# Substitutions in a minibinder against the toxin RelE

The target is the addiction module toxin RelE from Hyphomicrobiales.

Target sequence: MRRPPVSVVELAGYRARANALLTTDEQAAVVDLIAFDPTCGDLIPGTGGLRKLRVGRSGIGKRGGARVVYFFHDPQVPIFLLALYAKNEKADLSASERREFAGLTKELIRRWTRA

Starting minibinder: GLTKEEELEKLYKKFRENAEDVKDDSESEKIQQFKLALHELVRVKRRVGLSQKEIEEGFEKIKEIAKEIIFKPLSEERQKEIFKRGKELLEKMQ

All structures and outcomes here come from computer prediction, not measurement, so real binding may differ.

## Q32E

With Q32E, in its second helix, the binder is predicted to bind far worse than the starting design, which remains the running best. Its Gln32 hydrogen bonds to the backbone of target Cys40 and Arg54 and rests against Leu53, while the glutamate mutant cannot be placed with confidence. Glutamate has nearly the same shape, so the likely trouble is its charge and its lack of a hydrogen bond donor.

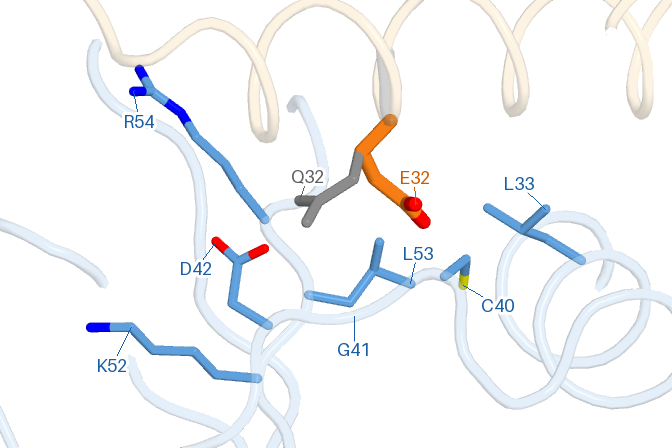
Q32E laid onto the starting design's pose near target Cys40, Leu53 and Arg54, with the old side chain gray, the new one orange and target residues blue. Here and below, any dashes link polar atoms that lie close in one sampled model; the discussion ignores those that don't recur across predictions.

## S28K

Predicted binding stays about the same with S28K, and the substitution is not kept. Binder Ser28, early in helix 2, hydrogen bonds to target Asp42. Lysine makes a salt bridge there instead, but it approaches the positive target Arg51, and binder Glu29 loses its bridges to target Arg54 and Arg67. The gains and losses may simply cancel.

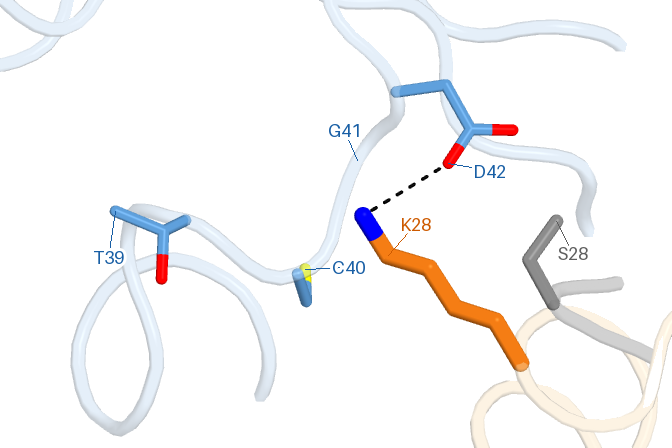
S28K beside target Thr39, Cys40, Gly41 and Asp42.

## V22D

The V22D mutant is predicted to bind far better and becomes the running best. In helix 1, binder Val22 only leans on target Arg54. Aspartate keeps that contact, adds salt bridges with target Arg54 and Lys87, and hydrogen bonds to the backbone of Gly65. A small acidic side chain appears well matched to this positively charged patch.

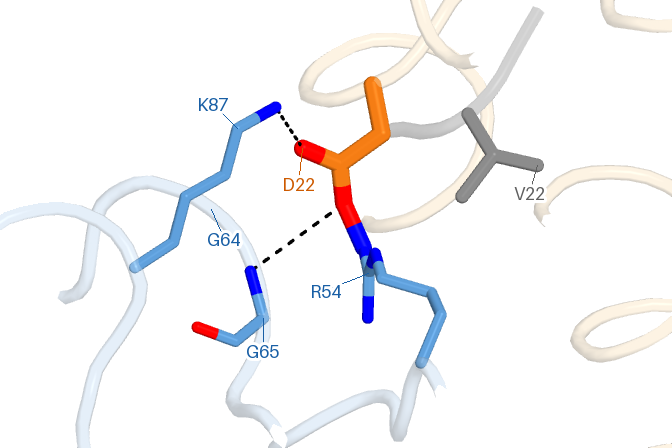
V22D among target Arg54, Gly64, Gly65 and Lys87.

## R43K

Made on top of V22D, R43K is predicted to bind far worse. From helix 2, binder Arg43 forms salt bridges with target Asp25 and Asp32 while lying across Ala28 and Ala29. Lysine retains only the bridge to Asp32. The charge is unchanged, so arginine's reach and broad guanidinium group are probably what matter.

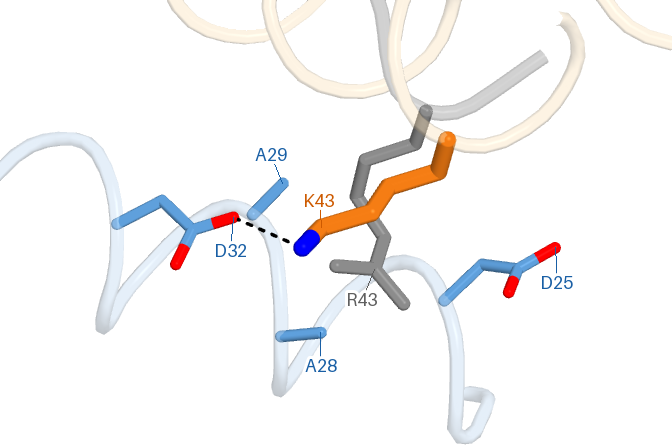
R43K with target Asp25, Ala28, Ala29 and Asp32.

## K14E

Reversing a charge in helix 1 with K14E gives a mutant predicted to bind worse. Binder Lys14 makes a salt bridge with target Glu26 and also touches Arg57. Glutamate contacts target Ser58 instead and puts a negative charge near Glu26, presumably turning attraction into repulsion.

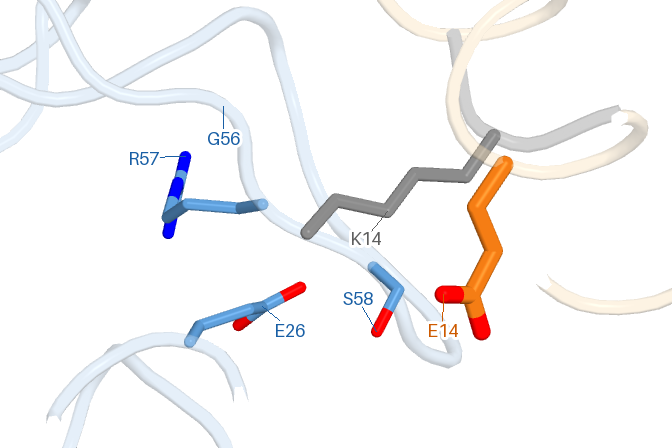
K14E near target Glu26, Arg57 and Ser58.

## Q32I

Q32I is predicted to bind far worse than the running best. In that design, binder Gln32 hydrogen bonds to target Asp42 as well as to the backbone of Cys40 and Arg54. With isoleucine, no reliable arrangement of the complex emerges. Its branched hydrocarbon side chain cannot form these bonds, which plausibly explains the drop.

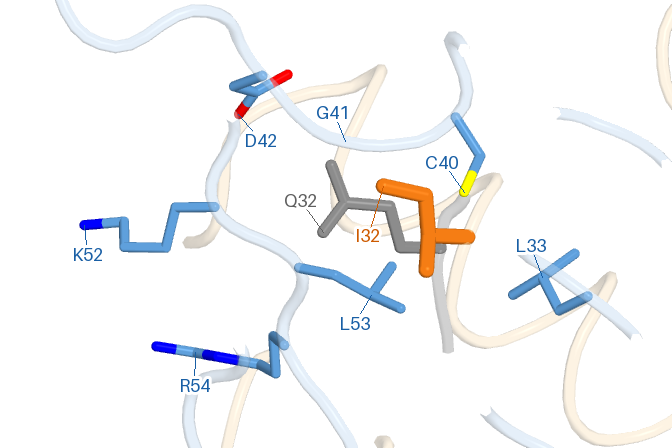
Q32I with target Cys40, Asp42, Leu53 and Arg54.

## D22L

The binder is predicted to bind far worse with D22L, so Asp22 stays. Leucine still lies against target Arg54, but gives up the salt bridges to Arg54 and Lys87 and the hydrogen bond to the Gly65 backbone. Valine and leucine both trail aspartate by a wide margin, suggesting that nonpolar contact alone is not enough here.

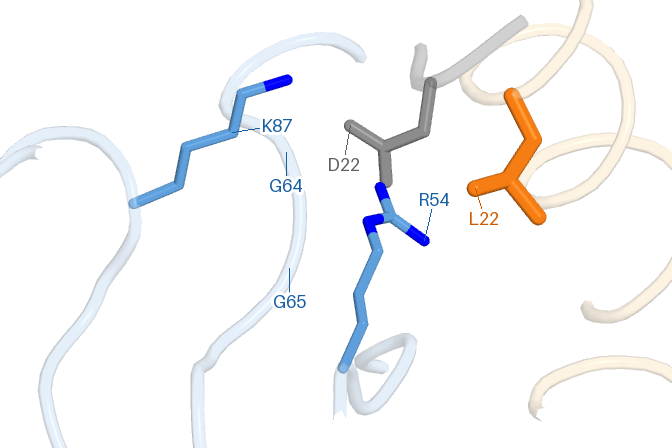
D22L beside target Arg54, Gly65 and Lys87.

## D25R

D25R, in the loop between the binder's first two helices, is predicted to bind worse. Binder Asp25 pairs with target Arg54 and Lys87, the same partners that binder Asp22 uses. Arginine removes those bridges and brings its own positive charge close to Arg54. Binder Glu29 picks up a bridge to that target residue, apparently too little to compensate.

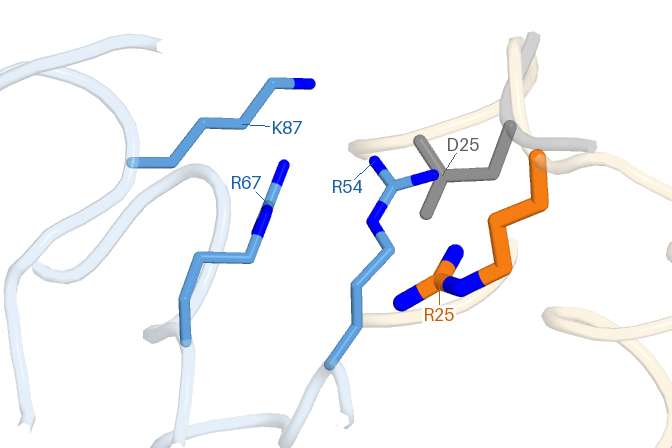
Binder substitution D25R with target Arg54, Arg67 and Lys87.

## L36V

Shortening a helix 2 side chain with L36V leaves a mutant predicted to bind worse. Binder Leu36 nestles among target Ala29, Val30, Leu33 and Val55, whereas valine reaches only Leu33. Valine is also hydrophobic, but it seems too short to fill this nonpolar patch.

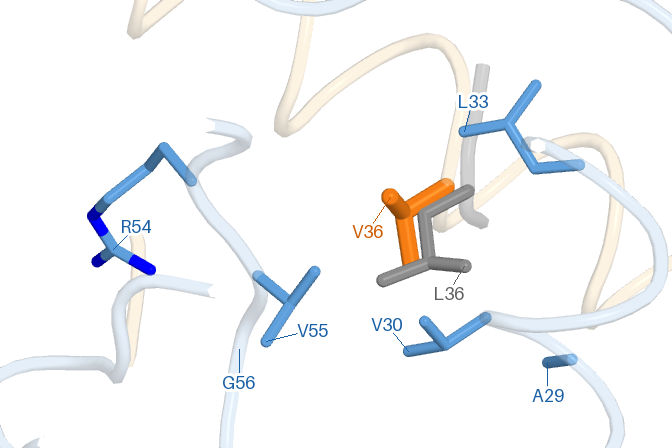
L36V against target Ala29, Val30, Leu33 and Val55.

## R47E

The R47E mutant is predicted to bind worse. Binder Arg47, late in helix 2, forms a salt bridge with target Asp25. Glutamate sets a negative charge beside that aspartate, and binder Arg43 loses its own bridge to it. This acidic part of the target appears to need positive partners.

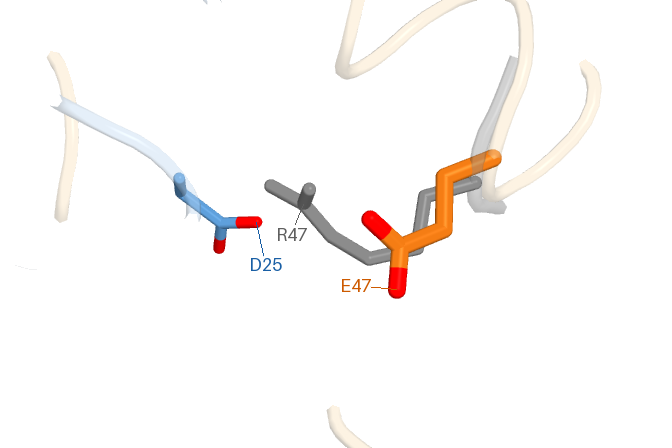
R47E opposite target Asp25.

## K14Q

With K14Q, the design is predicted to bind worse than the running best. Glutamine touches target Ser58 but lacks lysine's salt bridge to Glu26 and its contact with Arg57. Since a neutral residue also falls short, repulsion is probably only part of the story for K14E, and the positive charge itself seems useful.

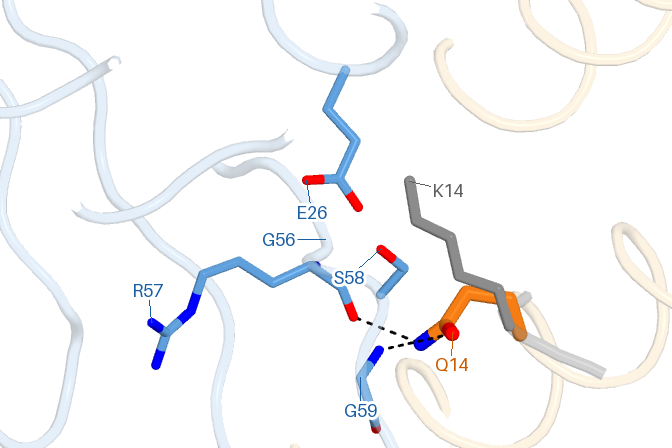
K14Q near target Glu26 and the loop from Gly56 to Gly59.

## Q32L

Q32L yields a binder predicted to bind far worse. As with glutamate and isoleucine, its position on the target is uncertain, so no new contacts can be read. All three replacements lack glutamine's amide, which can both donate and accept hydrogen bonds. That group is likely what suits target Asp42 and the backbone of Cys40 and Arg54.

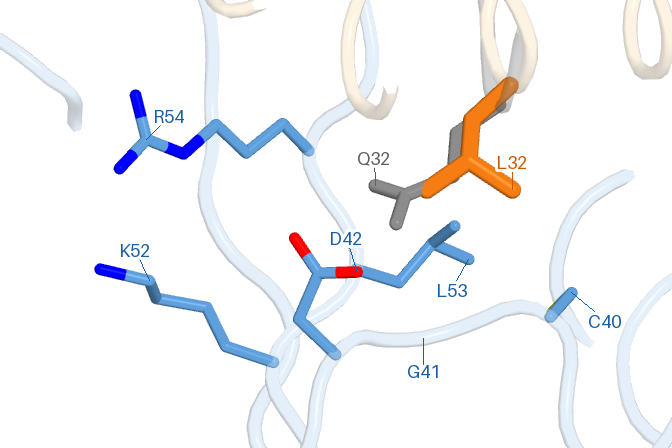
Q32L with target Cys40, Asp42, Leu53 and Arg54.

## K35R

The helix 2 mutant K35R is predicted to bind worse. Binder Lys35 forms a salt bridge with target Asp37, and arginine preserves that bridge while also pressing against the same residue. Other contacts appear elsewhere and none is lost, so the contacts do not explain this result.

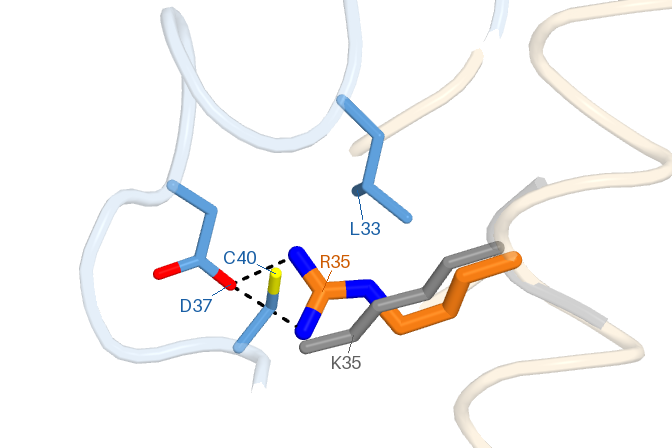
K35R beside target Leu33, Asp37 and Cys40.

## K14Y

Given an aromatic ring by K14Y, the binder is predicted to bind worse. Tyrosine hydrogen bonds to target Glu26 and to the backbone of Gly56 and Arg57, and it also touches Ser58. Like glutamate and glutamine, however, it cannot form a salt bridge with Glu26. The charge pair may be worth more than the added contacts.

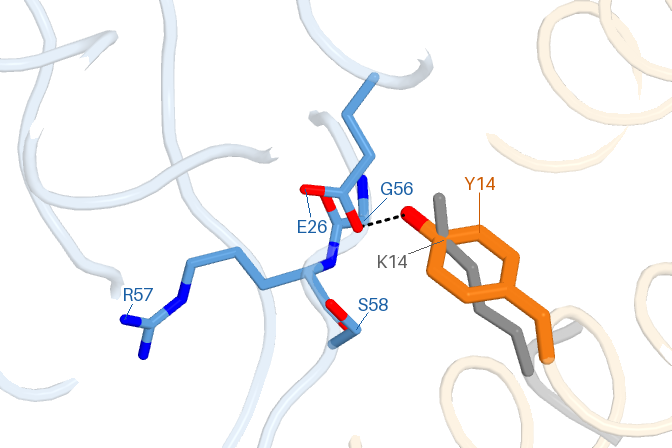
K14Y among target Glu26, Gly56, Arg57 and Ser58.

## L36N

L36N is predicted to bind worse, so Leu36 is retained. Asparagine finds a hydrogen bond to the backbone of target Arg54 but gives up leucine's contacts with Ala29, Val30, Leu33 and Val55. Binder Lys35 also loses its bridge to target Asp37. Together with L36V, this suggests that the position needs both size and hydrophobic character.

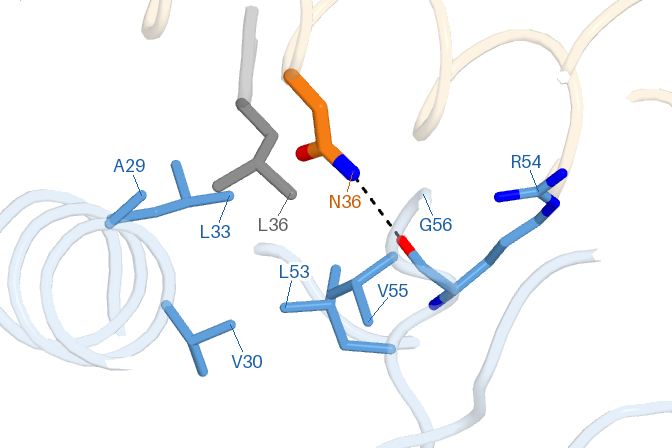
L36N with target Ala29, Val30, Leu33, Arg54 and Val55.

## H39I

With H39I in helix 2, the binder is predicted to bind better, and this mutant becomes the running best. Binder His39 lies against target Asp32, Leu33 and Phe36. Isoleucine instead settles on Ala29 and Leu33, part of the patch that binder Leu36 covers, and binder Arg46 gains a salt bridge with target Asp32. The benefit could come from a closer hydrophobic match, the new bridge or both.

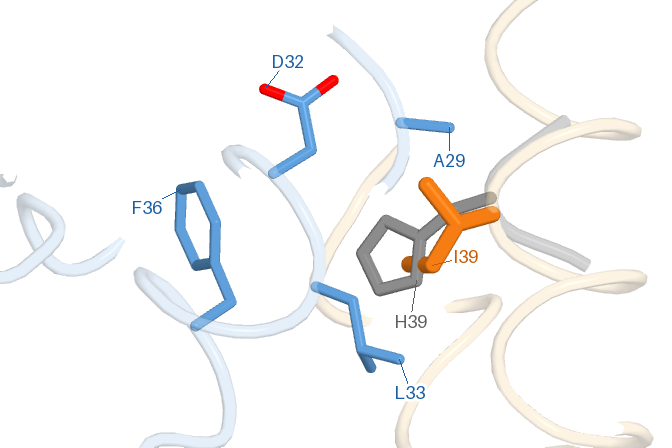
H39I against target Ala29, Asp32, Leu33 and Phe36.

## The best design: V22D with H39I

The best design overall carries V22D and H39I. It is predicted to bind far better than the start, and its interface is modelled with confidence.

Final sequence: GLTKEEELEKLYKKFRENAEDDKDDSESEKIQQFKLALIELVRVKRRVGLSQKEIEEGFEKIKEIAKEIIFKPLSEERQKEIFKRGKELLEKMQ

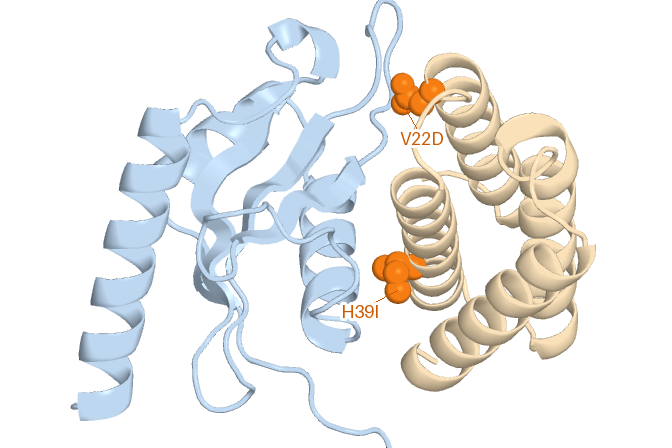
The whole final complex, with the target pale blue, the binder pale orange and the V22D and H39I side chains as orange spheres.

## What RelE wants from a binder

The predictions favor an interface carried by helix 2, with support from helix 1 and the loop between them. Binder position 32 calls for glutamine, whose amide meets the target's backbone at Cys40 and Arg54. Nearby, leucine at 36 and isoleucine at 39 suit the nonpolar surface around target Ala29 and Leu33.

On either side, the predictions favor complementary charges. Binder Asp22 and Asp25 face target Arg54 and Lys87, while binder Arg43 and Arg47 face the acidic patch formed by target Asp25 and Asp32. Lysine is preferred at binder positions 14 and 35, opposite target Glu26 and Asp37 respectively. Position 28 accepts either serine or lysine.

The changes to avoid most, by predicted binding, are an acidic or hydrophobic residue at binder position 32, a hydrophobic one at 22 and lysine at 43. Reversing the charge at 25 or 47, giving up the positive charge at 14, or making 36 smaller or polar also carries a cost. Even swaps between lysine and arginine deserve caution, since both R43K and K35R are predicted to bind worse.